# Mutations in a minibinder against a sigma-70 region 2 domain protein

The target is the RNA polymerase sigma-70 region 2 domain-containing protein of *Telmatocola sphagniphila*.

Target sequence: MLIPMTVPVSIPVLSLEARQQAFVTILPLLETKARFALRDLASPHDREDAVAEVVALAWEHFRQSRPLPASRFIQQIPLFIATVRQRLSSCPV

Starting binder: MKKIFEPIREALSKIIKKLRKEGGKNPYIPLHKAKKMMKEMFKKVFNKIDDPEIREEFPPLFKLYYYIFQRKIRKNGEFRILIIQ

Predicted starting complex, target first:
């Protein structure tokens, strides 16, 4: 038996704000881990931009994922850093 | 209640609207210029906030939007193409 298609009722402003607030609690740790992992980049400007990319990528996944406690999401940080490194390597010039 | 978040959301929305409007007038805003616009708007908004609880919470939320918007500017050609289409 198929259950009728359920459309989530959209009251998105409160849900988005809650996700933003939760993500912000881990933001300092995310920045610290990314800066350390990317310390081999010679240019501080390039390093700052790469860190910003890690943060933005992490936010996209955090926003789209099933709700997880921010503390459990921290375990995914190495994946986001690795993804950004791969993107940097695939654009050699 | 949670009225602290409402002024923060309103201020961030104004920053984003202004930056989006400037991006629409000049579709090729350089990243360093967008960063400068964000910093200037942050200062203007933050200096108008008197409530100490809101002053404590505003910078981390602004920083999140700073990173999100910075990525959109860096991919501006991709987003502009999608938006125009």
């Amino acid at each position: 038996m198929l259950i009728p298609m359920t459309v989530p009722v959209s009251i998105p402003v409160l849900s988005l704000e809650a996700r933003q607030q939760a993500f912000v609690t881990i933001l300092p740790l995310l920045e610290t881990k990314a800066r350390f992992a990317l310390r081999d980049l010679a240019s501080p400007h390039d390093r700052e931009d790469a860190v910003a990319e890690v943060v933005a990528l992490a936010w996209e996944h955090f926003r789209q994922s099933r709700p997880l406690p921010a503390s459990r999401f921290i375990q995914q940080i190495p994946l986001f850093i690795a993804t950004v490194r791969q993107r940097l390597s695939s654009c050699p010039v | 209640m949670k009225k602290i978040f409402e002024p923060i959301r309103e201020a961030l929305s104004k920053i984003i609207k202004k930056l989006r409007k400037e991006g629409g007038k000049n579709p090729y805003i350089p990243l360093h210029k967008a960063k400068k616009m964000m910093k200037e708007m942050f200062k203007k908004v933050f200096n108008k906030i008197d409530d100490p609880e809101i002053r404590e919470e505003f910078p981390p939320l602004f920083k999140l939007y700073y990173y999100i918007f910075q990525r959109k500017i860096r991919k501006n050609g991709e987003f502009r193409i999608l938006i125009i289409q």

All structures and mutational effects described here are inferred from computational predictions rather than measured.

## Phe5→Trp and Leu64→Ile

In the starting binder, Phe5 rests against target Glu17, and Leu64 sits among target Gln20, Phe23, Val24 and Trp59. For this mutant, the interface is predicted to bind far worse, and the starting design is kept. No reliable complex emerges. Branching near the backbone may make isoleucine a poor fit for this largely hydrophobic patch, although the tryptophan could also be responsible.

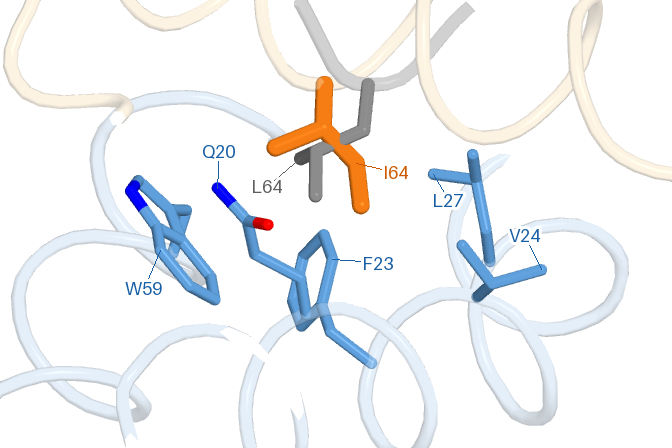
Leu64→Ile, with the old side chain in gray, the new in orange, and target Gln20, Phe23, Val24, Leu27 and Trp59 in blue. Dashes in these pictures mark polar contacts in a single prediction; the description keeps to bonds found in a majority of the models.

## Lys63→Arg and Tyr65→Lys

On binder helix 3, Lys63 contacts target Leu27 and forms a salt bridge with target Glu31, while Tyr65 hydrogen-bonds to target Gln20. Relative to the starting design, the pair seems to strongly disfavor modelled complex formation, and is dropped. The mutant cannot be placed with confidence. Since arginine preserves the positive charge, losing the tyrosine is the likelier cause.

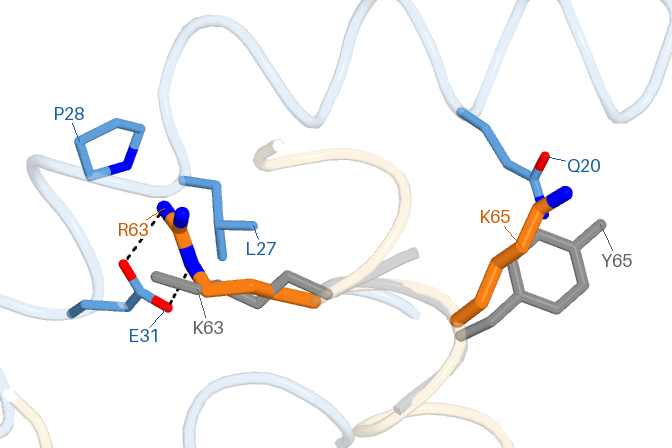
Lys63→Arg and Tyr65→Lys beside target Gln20, Leu27, Pro28 and Glu31.

## Gln85→Ser

Gln85, the binder's last residue, lies in a loop without lasting target contact. When serine is introduced, predicted binding is improved, making this the best design so far. Ser85 has no stable partner either, but the binder shifts and its Arg71 loses a salt bridge to target Glu60. The contacts do not explain the gain.

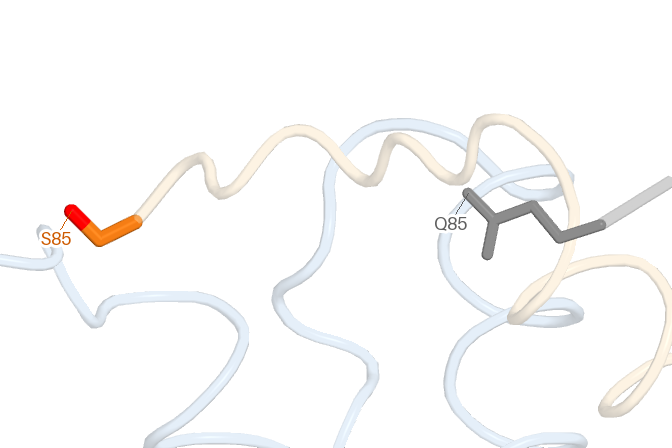
Gln85→Ser, with the old binder overlaid on the new pose and no target residue near enough to draw.

## Met1→Ser and Lys63→Arg

Binder Met1 has no persistent contact, while Lys63 pairs with target Glu31. The main point about these mutations is that they strengthen the predicted interaction, and both are carried forward. Ser1 grazes target Gln21, and Arg63 keeps the salt bridge. As the binder moves, its Leu61 meets target Val24 and its Gln70 hydrogen-bonds to target Asp49. These contacts may underlie the gain, which neither mutation can claim alone.

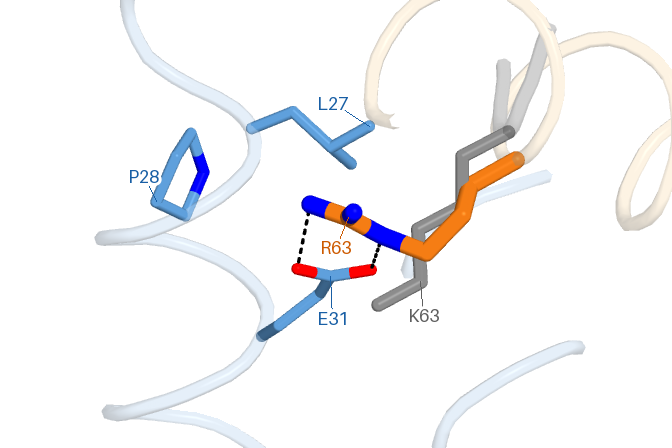
Lys63→Arg beside target Leu27, Pro28 and Glu31.

## Glu57→Asp and Ile84→Thr

Binder Glu57 and Ile84 lightly touch target Gln21 and Met5, respectively. This mutant is predicted to bind worse than the best design so far and is set aside. The binder shifts and neither new residue holds a contact, perhaps because the smaller side chains fall short.

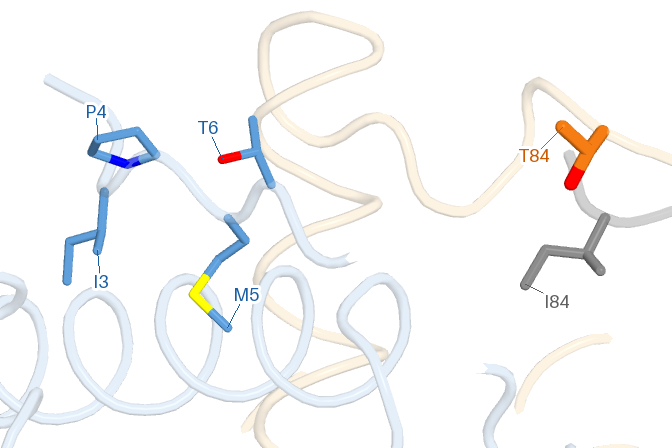
Ile84→Thr near target Ile3, Pro4, Met5 and Thr6.

## Arg20→Tyr and Lys72→Ile

Arg20, on binder helix 1, lies against target Met5, whereas binder Lys72 has no regular partner. Relative to the best design so far, the pair seems to greatly disfavor computed complex formation, and is rejected. No dependable arrangement is found. Replacing two charged residues with more hydrophobic ones might disturb the binder's own packing.

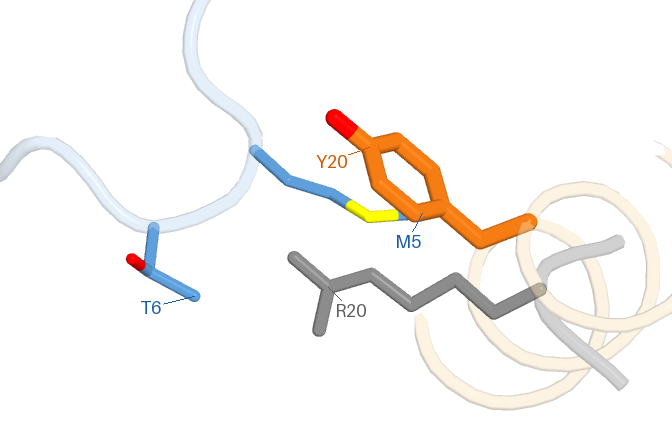
Arg20→Tyr overlaid on the earlier pose, near target Met5 and Thr6.

## Arg20→Met and Leu64→Ala

Binder Arg20 contacts target Met5, and Leu64 covers the patch around target Phe23 and Trp59. When both are replaced, predicted binding is greatly weakened, so neither change is kept. The binder's position becomes uncertain. Alanine probably leaves the patch underfilled, and the isoleucine mutant also suggests a preference for leucine, though neither isolates position 64.

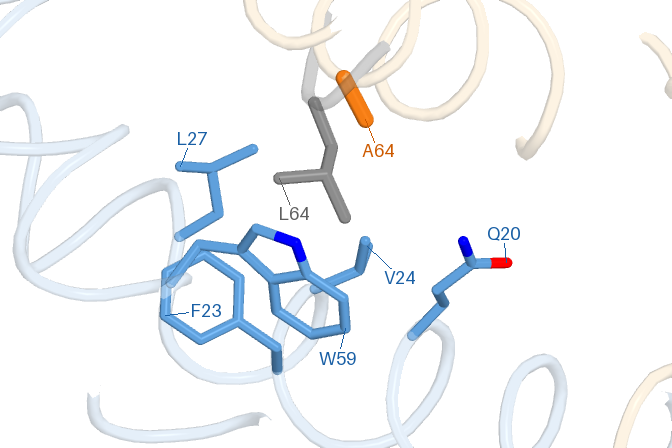
Leu64→Ala overlaid on the earlier pose, among target Gln20, Phe23, Val24, Leu27 and Trp59.

## Phe5→Trp and Arg63→Phe

Binder Phe5 now lies across target Glu17, Gln20 and Gln21, and Arg63 pairs with target Glu31. What matters about this combination is that it sharply weakens the modelled interaction, and it is discarded. No trustworthy complex results. Phenylalanine cannot form the salt bridge, and tryptophan may be too bulky for its site.

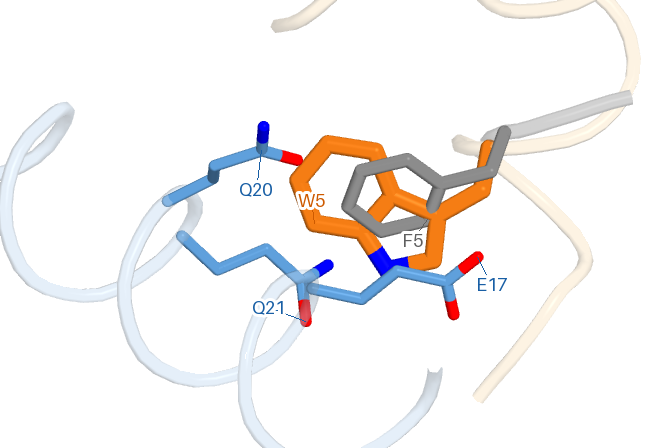
Phe5→Trp overlaid on the earlier pose, against target Glu17, Gln20 and Gln21.

## Arg71→Glu and Asn76→Pro

Binder Arg71 bridges to target Glu53 and touches Ala56, close to the like charge of target Arg87. Binder Asn76 has no lasting contact. For this mutant, the interface is expected to bind worse, and the pair is dropped. In a shifted complex, Glu71 retains only the Ala56 contact. Nearby target glutamates may repel it, and proline may distort helix 3.

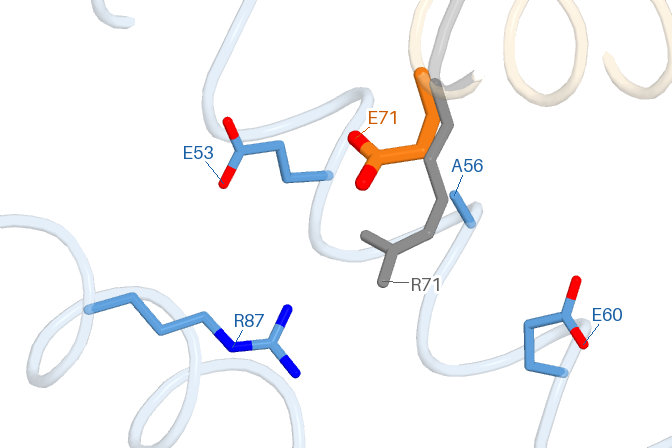
Arg71→Glu among target Glu53, Ala56, Glu60 and Arg87.

## Ile4→Ser and Ile83→Tyr

Binder Ile4 brushes target Gln21, and binder Ile83 has no stable target contact. Compared with the best design so far, these mutations appear to strongly disfavor predicted association, and are not retained. The binding geometry is unresolved, so contacts offer no explanation; the isoleucines may support the binder's fold.

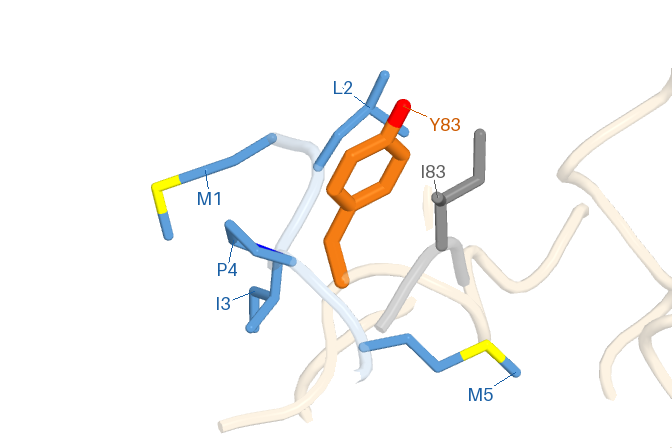
Ile83→Tyr overlaid on the earlier pose, near target Met1 through Met5.

## Asn76→Asp and Ile84→Met

Binder Asn76 lacks a consistent partner, while Ile84 just reaches target Met5. With these mutations introduced, computed binding is weakened, and the best design so far stands. The binder moves, and neither replacement engages the target steadily. As with threonine at position 84, losing the Met5 contact may contribute.

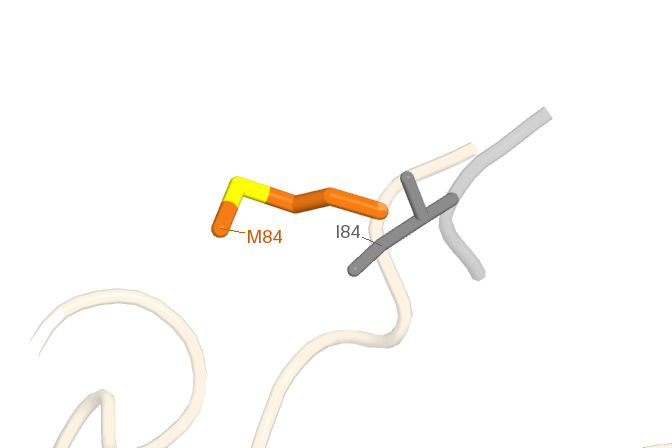
Ile84→Met, with the old binder overlaid on the new pose and no target residue within drawing range.

## Leu31→Gly

Leu31, in binder helix 2, makes no sustained target contact. The notable effect of glycine here is a weaker predicted interaction, so leucine stays. Gly31 also lacks a partner, yet the binder shifts. Flexible glycine may destabilize the helix or remove internal packing.

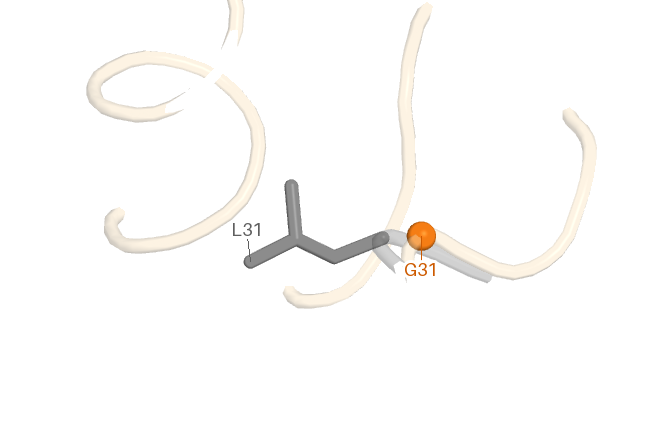
Leu31→Gly, with no target residue close enough to show.

## Arg71→Asn and Ile83→Met

Binder Arg71 contacts target Glu53 and Ala56, while binder Ile83 has no regular partner. This mutant is predicted to bind about as well as the best design so far and is not adopted. The binder shifts, and Asn71 keeps only the Ala56 contact. The salt bridge may be dispensable, its loss perhaps offset by less repulsion from target Arg87.

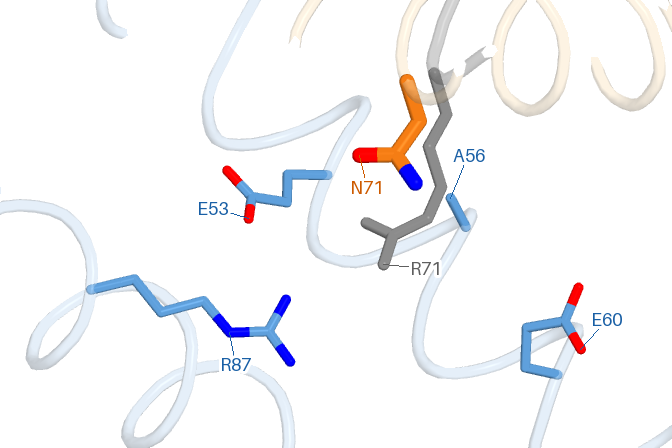
Arg71→Asn among target Glu53, Ala56, Glu60 and Arg87.

## Ile16→Phe and Tyr67→Phe

Binder Ile16 grazes target Met5. Binder Tyr67 nestles among target Leu27, Glu31, Ala52 and Val55, hydrogen-bonding to Glu31. Relative to the best design so far, the pair seems to heavily disfavor modelled complex formation, and is rejected. In the shifted complex, Phe16 has no steady contact, Phe67 keeps only Ala52 and Val55, and binder Arg71 loses its bridge to target Glu53. The tyrosine hydroxyl plausibly anchors helix 3, although Phe16 may share the blame.

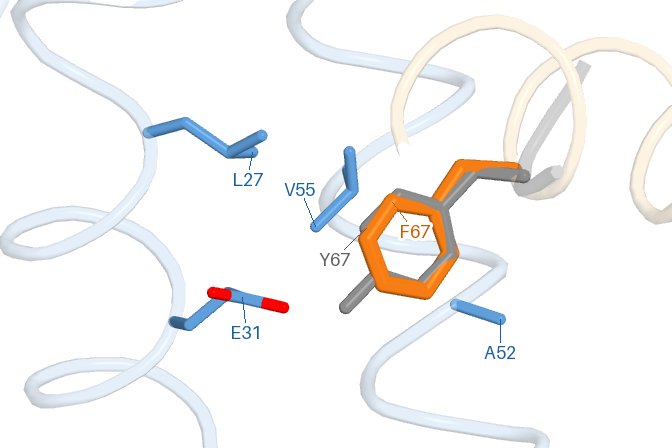
Tyr67→Phe among target Leu27, Glu31, Ala52 and Val55.

## His32→Glu and Arg71→Tyr

His32, on binder helix 2, has no lasting contact, while Arg71 touches target Glu53 and Ala56 near Arg87. When both mutations are introduced, predicted binding is greatly improved, giving a new best design so far. Glu32 leans on and hydrogen-bonds to target His45, despite the nearby negative charge of target Asp49. Tyr71 rests on Ala56, and the shifted binder loses the hydrogen bond from its Gln70 to Asp49. The His45 contact and an uncharged ring near Arg87 may both help, but their effects cannot be separated.

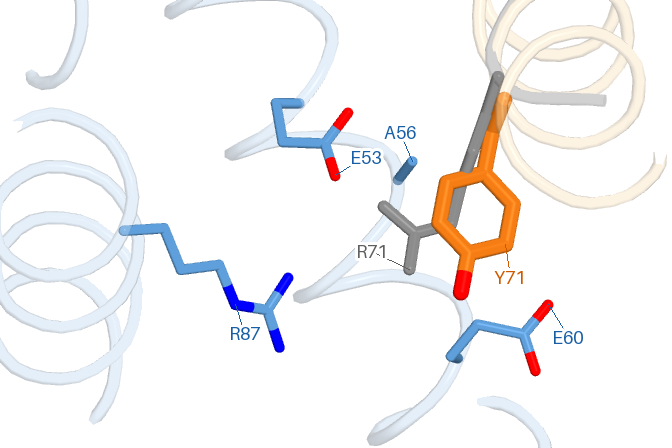
Arg71→Tyr among target Glu53, Ala56, Glu60 and Arg87.

## Glu57→Leu and Tyr65→His

Binder Glu57 now has no stable partner, while Tyr65 lies against and hydrogen-bonds to target Gln20. The key result is a much weaker predicted interaction, and the pair is discarded. Leu57 and His65 only skim target Gln21 and Gln20, respectively. Binder Lys39 gains a salt bridge to target Glu48 and Leu61 reaches target Gln20, but binder Phe5 leaves Gln20 and Arg74 loses its bridge to target Glu53. Histidine, like lysine earlier, probably cannot reproduce tyrosine's combined packing and hydrogen bonding.

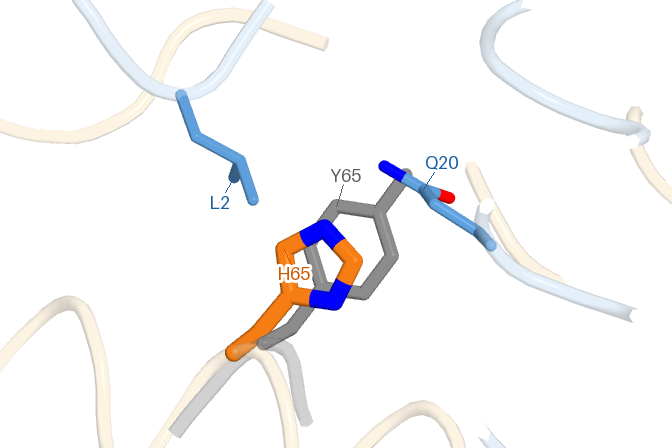
Tyr65→His beside target Leu2 and Gln20.

## The final design and the target's preferences

The best design overall carries Met1→Ser, His32→Glu, Lys63→Arg, Arg71→Tyr and Gln85→Ser. It is predicted to bind far better than the start, with a confidently modelled interface.

Final binder: SKKIFEPIREALSKIIKKLRKEGGKNPYIPLEKAKKMMKEMFKKVFNKIDDPEIREEFPPLFRLYYYIFQYKIRKNGEFRILIIS

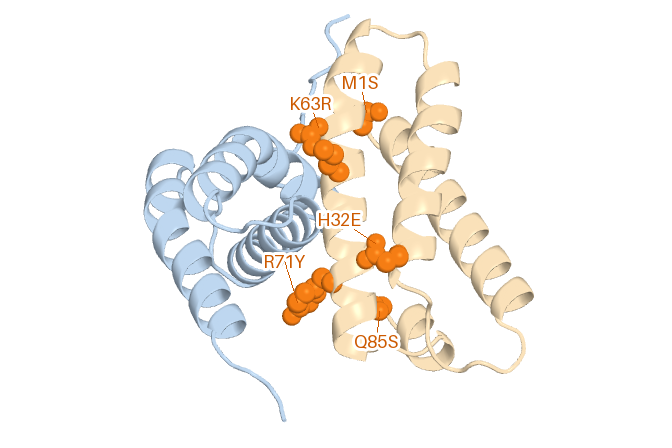
The final complex, with the target in pale blue, the binder in pale orange and the mutated side chains as orange spheres.

The predictions favor an interface built on binder helix 3. Leucine at 64 covers target Phe23, Val24 and Trp59, flanked by nonpolar Pro60, Leu61 and Ile68 of the binder. Tyrosines at 65 and 67 combine ring packing with hydrogen bonds to target Gln20 and Glu31, while Phe5 from helix 1 covers target Glu17, Gln20 and Gln21.

Around this core, they favor positive binder residues facing target acids: Arg9 with Glu17, Lys35 with Asp49, Arg63 with Glu31, and Arg74 with Asp49 and Glu53. Position 71 appears not to need a charge, and tyrosine there is favored together with glutamate at 32, which reaches target His45.

Although mostly based on paired mutations, the predictions argue against shrinking or reshaping binder Leu64, replacing Tyr65 or Tyr67, enlarging Phe5 or removing the charge at 63. They also disfavor glycine at 31, a reminder that residues without steady target contact can still matter.